Substitutions in an antibody Fv against a cupin domain protein

The target is Cupin type-2 domain-containing protein: MSDVQTETLADLSGEPHATVFADGPRTVRLSLAAGESLPEHDHPGVDVLLVGLGGHLTVELDGEPHDLRDGDVLRVAGEHRIEPRAREDSTALVVLAPREGDDA

The starting Fv, numbered sequentially along each chain (H: heavy, L: light, target residues unprefixed), is: VH: QVQLVQSGAEVKKPGASVKVSCKASGYTFTDYAINWVRQAPGQGLEWMGEIILWNGYTYYDEKFQGRVTMTRDTSISTAYMELSRLRSDDTAVYYCARGPDVYPLTLDYWGQGTTVTVSS VL: DIQMTQSPSFLSASVGDRVTITCRASQSISSYLAWYQQKPEKAPKRLIYKTSSLDSGVPSRFSGSGSGTEFTLTISSLQPEDFATYYCQQAYRNKYTFGQGTKLEIK

The two are predicted to dock like this:
């Protein structure tokens, strides 16, 4: 089946980001060591879905903290400034979901 | 063998526009972004903007906002940069460069450069 | 916006010398810094990403270090092919910023 793709997150290389799927939708594994963070950034034109897979991230959204632990799900409009900080070694899945009617 | 091949040199008068192309090969075009960086004679590197190729979103440096347009045609793996209302201080070599759209953000492959000369 | 300042702007050295180029950021960029080499009339070439990770094919005499706001590129034993201009680079909020460059010339 040409429209089915699978990926094993543990087999991917790349930190802090590893591309899981390049499109349909764009999906990235986020891995940060304890005390590590990413610079503040945004993803305009998409919605951002973060799924906690392990550890504990504090995700600052326009400077306001939101916790993300294993099994937590956070969704935010991509225009907000996002700064994830790892309180311990942490892994999350990041999905960049196109909005209805967007051309890509 | 990743390769970025740019269109040829241009000579323009002030007030005109220029459109530079950047054709990519050797990789999946839409997995990356294309950045445009210019270098005036004897000067350093100046980032102009970036286009995210899977969705077409652009980020422009404030200096060029309103004069620059970056586009792509995914069917031919080609990115474009158009700069309007040219002035003599736009004379530079213009590079396209490949970067990821995820961190760390760096430019691993560069085109050969396109010389744009703006003179009255 | 984050400003990147390189020092020195110009450096004269001999083959075999150890040279150090410094790049300072106006605010913390964690470890997200890259170094580029540019030879005359050529496009820049990335040497180092994420502060200290060498690109494939880059000689081991090149090294990078630093964090936060201060970073260094070191060439441990300068070779004739290393005479070039060097740029540091960071990106924040998908805005790339380069240092002004350090021109390394033969003494």
């Amino acid at each position: 089946m040409s429209d089915v793709q699978t990926e094993t997150l543990a087999d991917l290389s790349g930190e802090p980001h590893a591309t899981v799927f390049a499109d349909g939708p764009r999906t990235v594994r986020l891995s940060l060591a304890a005390g590590e963070s990413l610079p503040e950034h945004d993803h305009p034109g998409v919605d951002v879905l973060l799924v906690g897979l392990g550890g504990h991230l504090t995700v600052e959204l326009d400077g306001e903290p939101h916790d993300l632990r294993d099994g937590d799900v956070l969704r935010v409009a991509g225009e907000h400034r996002i700064e994830p900080r790892a309180r311990e070694d942490s892994t999350a899945l990041v999905v960049l979901a196109p909005r209805e009617g967007d051309d890509a | 063998q990743v390769q970025l091949v740019q269109s040829g040199a241009e000579v323009k008068k002030p007030g005109a526009s220029v459109k530079v192309s950047c054709k990519a090969s050797g990789y999946t075009f839409t997995d990356y972004a294309i950045n445009w960086v210019r270098q005036a004679p004897g000067q350093g590197l100046e980032w102009m903007g970036e286009i995210i190729l899977w969705n077409g979103y652009t980020y422009y440096d404030e200096k060029f906002q309103g004069r620059v347009t970056m586009t792509r045609d995914t069917s031919i793996s080609t990115a474009y940069m158009e700069l309007s209302r040219l002035r003599s201080d736009d004379t530079a070599v213009y590079y396209c460069a490949r970067g990821p759209d995820v961190y760390p953000l760096t430019l691993d492959y560069w085109g050969q450069g396109t010389t744009v000369t703006v003179s009255s | 916006d984050i400003q990147m300042t390189q020092s020195p702007s110009f450096l004269s050295a001999s083959v075999g010398d150890r040279v150090t180029i410094t790049c300072r950021a106006s605010q913390s960029i964690s470890s997200y810094l890259a170094w580029y080499q540019q030879k005359p009339e050529k496009a820049p070439k990335r040497l180092i990403y994420k502060t200290s990770s060498l690109d494939s094919g880059v000689p081991s005499r090149f090294s990078g270090s630093g964090s936060g706001t201060e970073f260094t590129l070191t060439i441990s034993s300068l070779q004739p092919e290393d005479f070039a201009t060097y740029y540091c680079q960071q990106a924040y909020r998908n805005k790339y910023t380069f240092g002004q460059g350090t021109k390394l010339e033969i003494k």

All structures and binding outcomes here are computational estimates, and none has been measured.

The first design combines T to V at position H:30 with Y to W at position L:92. Predicted affinity is essentially unchanged, so the start remains the incumbent. H:V30 loses a marginal contact with target R26, while L:W92 keeps target P39 and also reaches L38, for no net gain.

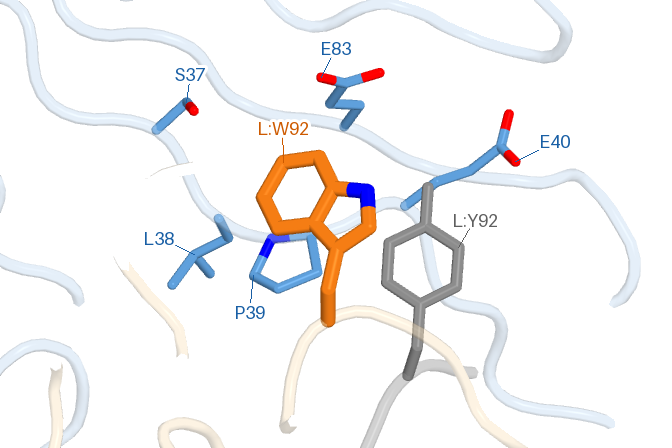
Y to W at position L:92 (old side chain gray, new orange), with target L38, P39 and E40 in blue. Dashes in these pictures mark polar contacts in a single prediction; the description keeps to bonds found in a majority of the models.

With N to I at position H:55 and Y to F at position L:32, the modelled interaction gets stronger, and both are carried forward. H:I55 rests on G45, where asparagine only grazed V46. L:F32 gives up a hydrogen bond to the S37 backbone but adds P16 to its L38 and P39 contacts, and L:Y92 gains a hydrogen bond to E40. Both sites may suit nonpolar groups, though neither substitution can be credited alone.

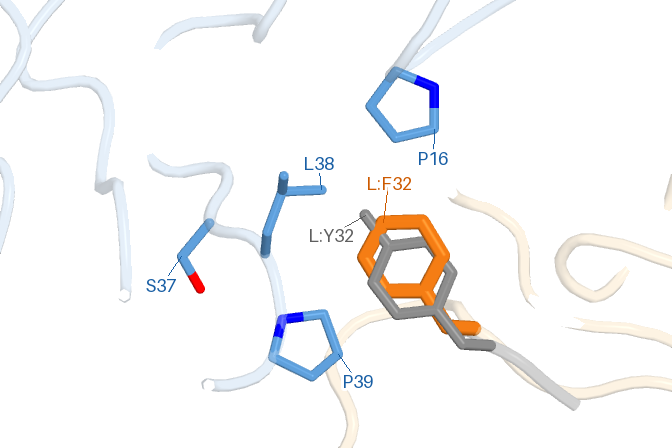
Y to F at position L:32, with target P16, S37, L38 and P39.

Y to W at position H:57 is disfavored by the calculation. The tyrosine lies against P44, a common aromatic–proline pairing. The tryptophan design cannot be placed reliably, so excess bulk is only a possible explanation.

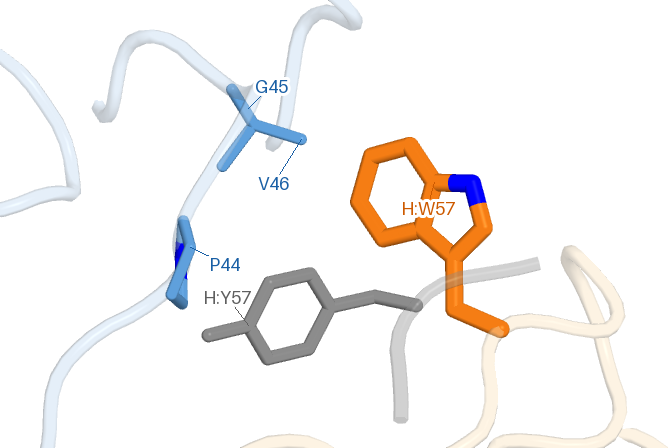
Y to W at position H:57, with target P44, G45 and V46.

Pairing P to K at position H:104 with Y to R at position L:92 is predicted to be very harmful. In the incumbent, H:P104 brushes E15 and P16, while L:Y92 packs against and hydrogen-bonds to E40. Positive charges near glutamates sound attractive, but no dependable pose emerges to show which substitution does the damage.

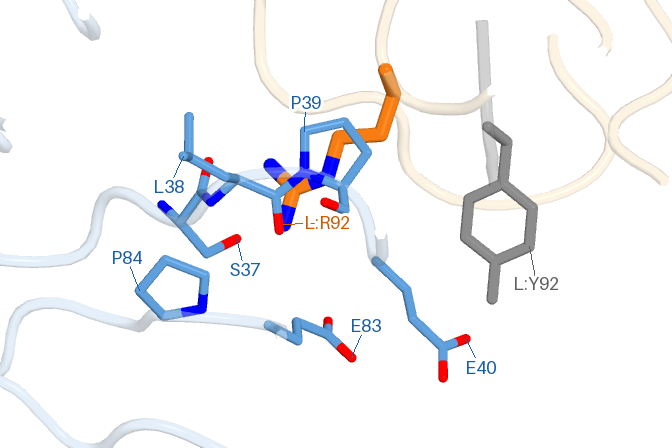
Y to R at position L:92, laid onto the incumbent's pose, with target P39, E40 and E83.

With Y to I at position H:57, predicted affinity decreases sharply. The pose is again uncertain. Since tryptophan also falls short, P44 may prefer a flat ring of modest size to either a larger ring or a branched chain.

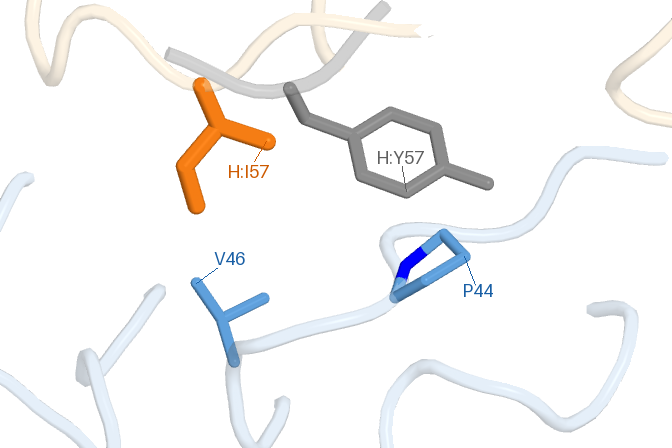
Y to I at position H:57, with target P44 and V46.

S to L at position L:30, together with R to E at position L:93, makes the modelled interaction weaker. Either residue at L:30 only skims S37. L:R93 packs against E40 and R81, holding E40 by a salt bridge and a backbone hydrogen bond. Glutamate retains none of this, and L:Y92 and L:N94 lose hydrogen bonds too. Pairing with E40 probably matters more than relieving repulsion from R81.

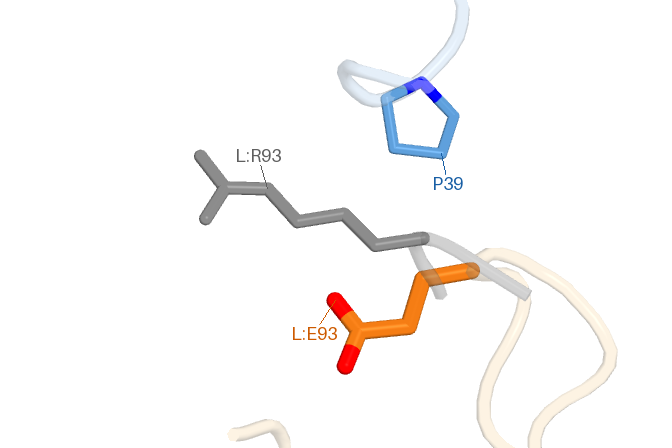
R to E at position L:93 near target P39, with the old binder laid onto the new pose.

Y to L at position H:59 is predicted to be harmful. Tyrosine hydrogen-bonds to D42 and leans on P44, whereas the shorter leucine makes no lasting contact. The pose shifts, making some contacts and breaking others, which suggests the tyrosine helps position the antibody.

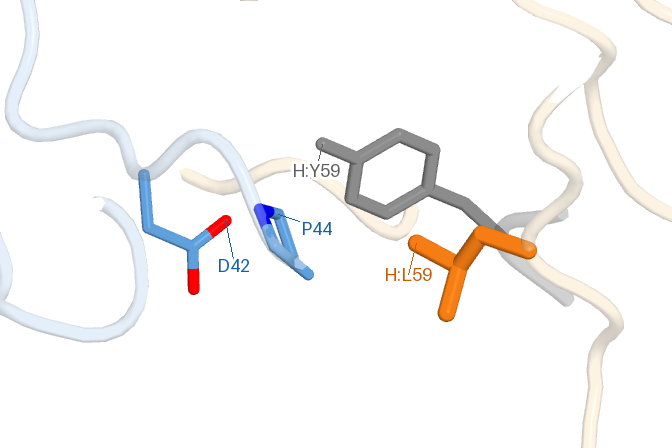
Y to L at position H:59, with target D42 and P44.

For Y to F at position H:103, predicted affinity increases, and this design becomes the incumbent. The ring keeps target H17, L38 and H41 and reaches L30, giving up P16, P39 and a backbone hydrogen bond to H17. Losing the hydroxyl plausibly lets it settle among the leucines. Elsewhere, H:D31 gains a salt bridge to R26 and H:V102 a backbone hydrogen bond to target H43, while H:I55, L:F32 and L:Y92 lose contacts.

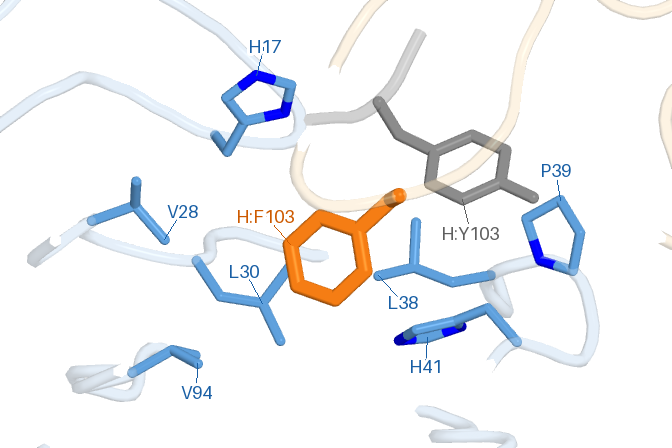
Y to F at position H:103, with target H17, L30, L38 and H41.

Y to F at position H:57 plus K to Y at position L:50 is strongly disfavored by the calculation. H:F57 still meets P44, but L:Y50 trades the lysine's salt bridge with E36 for packing on P16, and H:V102 and H:P104 lose packing. The missing charge pair is the likelier cause, although the hydroxyl at H:57 may matter too.

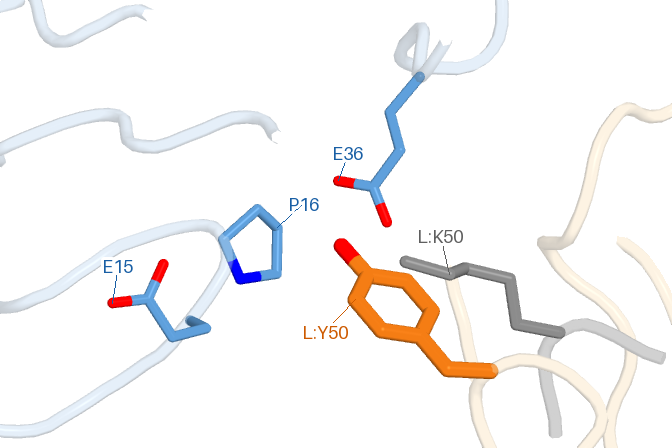
K to Y at position L:50, with target E15, P16 and E36.

F to H at position H:103 with Y to H at position L:92 leaves the modelled interaction about level, and the incumbent stays. H:H103 hydrogen-bonds to target H17 but loses L30. L:H92 only grazes P39 and E40, where tyrosine engaged P39, E83 and the E40 backbone, while L:S30 and L:F32 pick up new packing. The substitutions could each be neutral or could cancel.

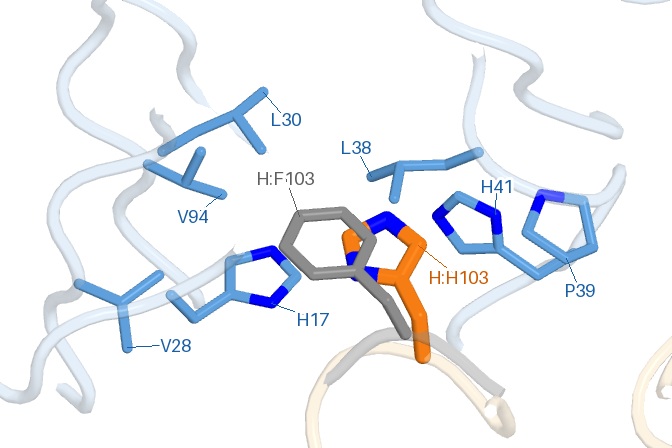
F to H at position H:103, with target H17, L30, L38 and H41.

With D to W at position H:101, the modelled interaction gets much weaker. Tryptophan covers R26, V28 and L96 but sacrifices the aspartate's salt bridge to R26, and H:D31 and H:Y59 lose hydrogen bonds. Extra hydrophobic contact apparently cannot replace a charged partner for this arginine.

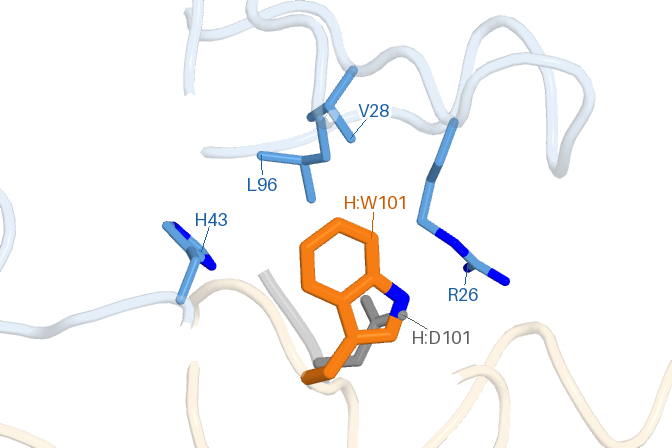
D to W at position H:101, with target R26, V28 and L96.

The next design has W to K at position H:54 and L to Y at position H:105, and predicted affinity decreases steeply. In the incumbent, H:W54 spans R26, V46, L96 and P98, and H:L105 touches P16 and P39. Lysine would bring positive charge to a largely nonpolar patch beside R26, and tyrosine might crowd the prolines, but there is no trustworthy pose to check either idea.

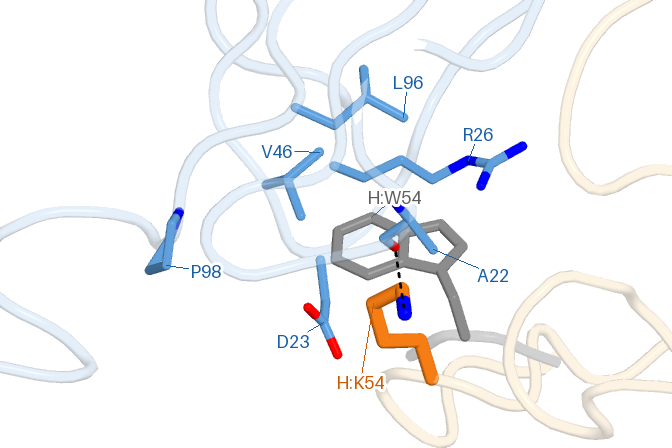
W to K at position H:54, with target R26, V46, L96 and P98.

Y to H at position L:92, on its own, is favored by the calculation and joins the incumbent. Histidine gives up the tyrosine's P39 and E83 contacts and backbone hydrogen bond to E40, and instead packs against E40. L:R93 gains a backbone hydrogen bond there, L:S30 reaches P39 and L:F32 regains P16, so the smaller ring may let its neighbors sit better. By inference, histidine at H:103 offset this gain in the earlier pair.

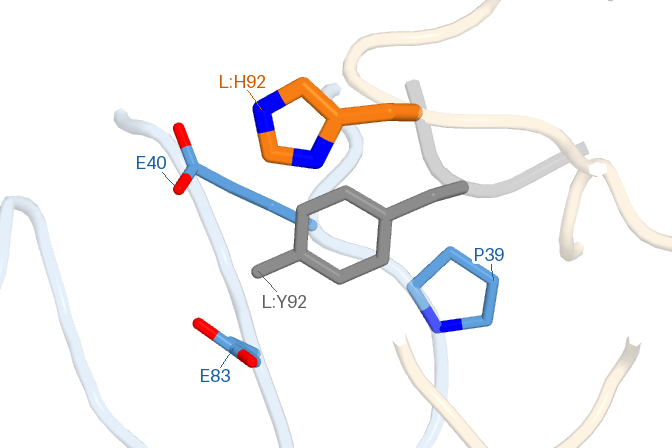
Y to H at position L:92, with target P39, E40 and E83.

A to S at position L:91 is predicted to be harmless but no real help, and is not kept. Both small side chains sit at the fringe of P39, and the added hydroxyl finds no target partner.

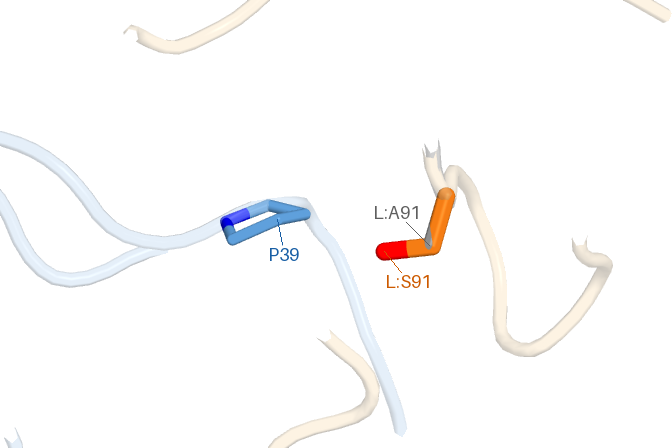
A to S at position L:91, with target P39.

R to H at position L:93 lowers predicted affinity. Histidine preserves the packing and backbone hydrogen bond with E40, but an ordinary hydrogen bond replaces the salt bridge and the R81 contact disappears. Arginine's charge and reach may both count.

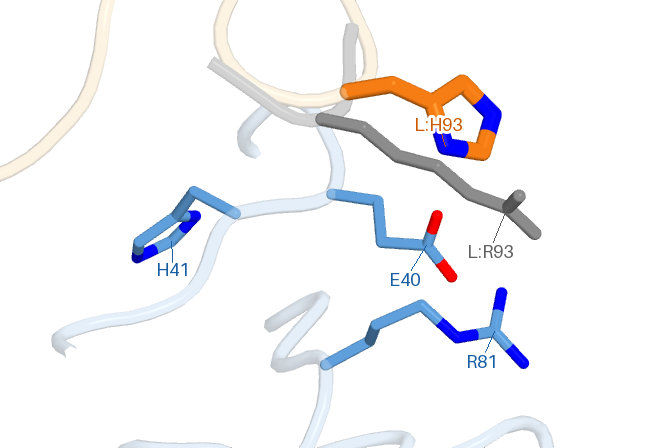
R to H at position L:93, with target E40, H41 and R81.

D to I at position H:101 is heavily disfavored by the calculation. Isoleucine touches R26 without pairing with its charge, and H:D31, H:V102 and H:F103 all lose contacts. As with tryptophan, the lost salt bridge is the likely reason.

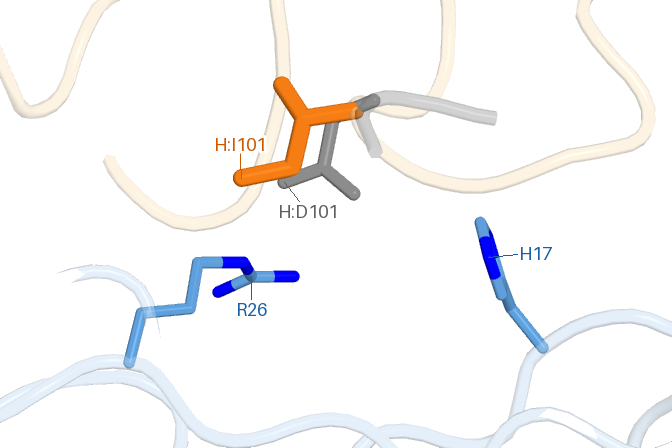
D to I at position H:101, with target H17 and R26.

Combining H to Y at position L:92 with R to S at position L:93 makes the modelled interaction far weaker. Both positions are left with glancing contacts, and the hold on E40 is gone. Tyrosine has already fared worse than histidine at L:92, and losing the arginine probably compounds that.

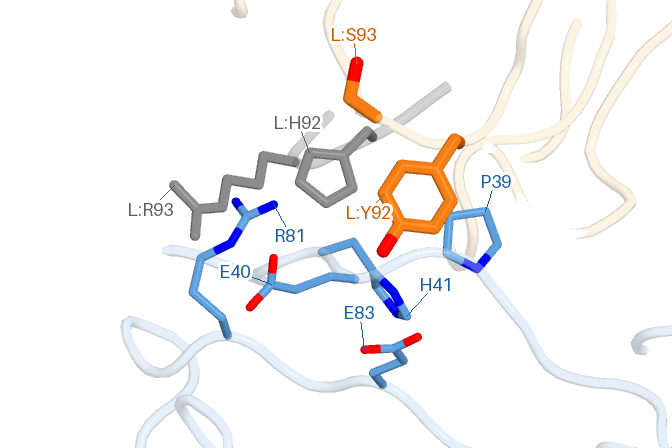
H to Y at position L:92 and R to S at position L:93, with target P39, E40, R81 and E83.

R to I at position L:93 is predicted to be harmful. Isoleucine finds no stable contact where arginine engaged E40 and R81, and H:P104 and L:S30 lose packing. A short nonpolar chain seems poorly matched to this charged site.

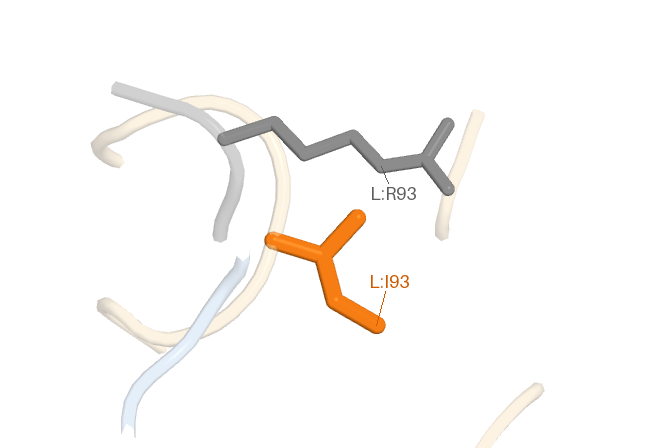
R to I at position L:93, with the old binder laid onto the new pose.

The best design carries N to I at position H:55, Y to F at position H:103, Y to F at position L:32 and Y to H at position L:92. Its interface is modelled with confidence, and its predicted interaction is far stronger than the start's.

Its sequence is: VH: QVQLVQSGAEVKKPGASVKVSCKASGYTFTDYAINWVRQAPGQGLEWMGEIILWIGYTYYDEKFQGRVTMTRDTSISTAYMELSRLRSDDTAVYYCARGPDVFPLTLDYWGQGTTVTVSS VL: DIQMTQSPSFLSASVGDRVTITCRASQSISSFLAWYQQKPEKAPKRLIYKTSSLDSGVPSRFSGSGSGTEFTLTISSLQPEDFATYYCQQAHRNKYTFGQGTKLEIK

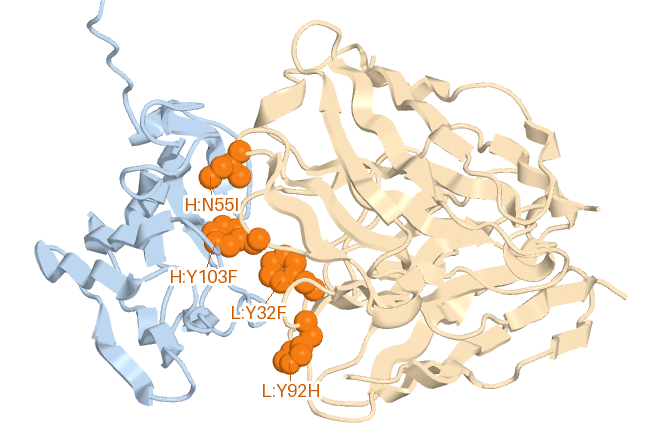
The final complex, target pale blue and binder pale orange, with side chains that differ from the start as orange spheres.

The predictions favor nonpolar packing supported by specific charge pairs. H:W54 supplies a broad ring over target V46, L96 and P98, and H:V102 covers V28 and L96. At H:103, against target H17, L30, L38 and H41, phenylalanine is preferred to tyrosine and apparently to histidine. L:F32 and H:I55 are supported only as a pair. Tyrosines at H:57 and H:59 suit P44, with the latter also hydrogen-bonding to D42.

For the charged sites, the calculation favors aspartate at H:101 for R26, arginine at L:93 beside a compact histidine at L:92 for E40, and probably lysine at L:50 for E36. It argues against exchanging those salt bridges for hydrophobic contact, reversing the charge at L:93, enlarging the ring at H:57, or replacing either tyrosine at P44 with an aliphatic side chain.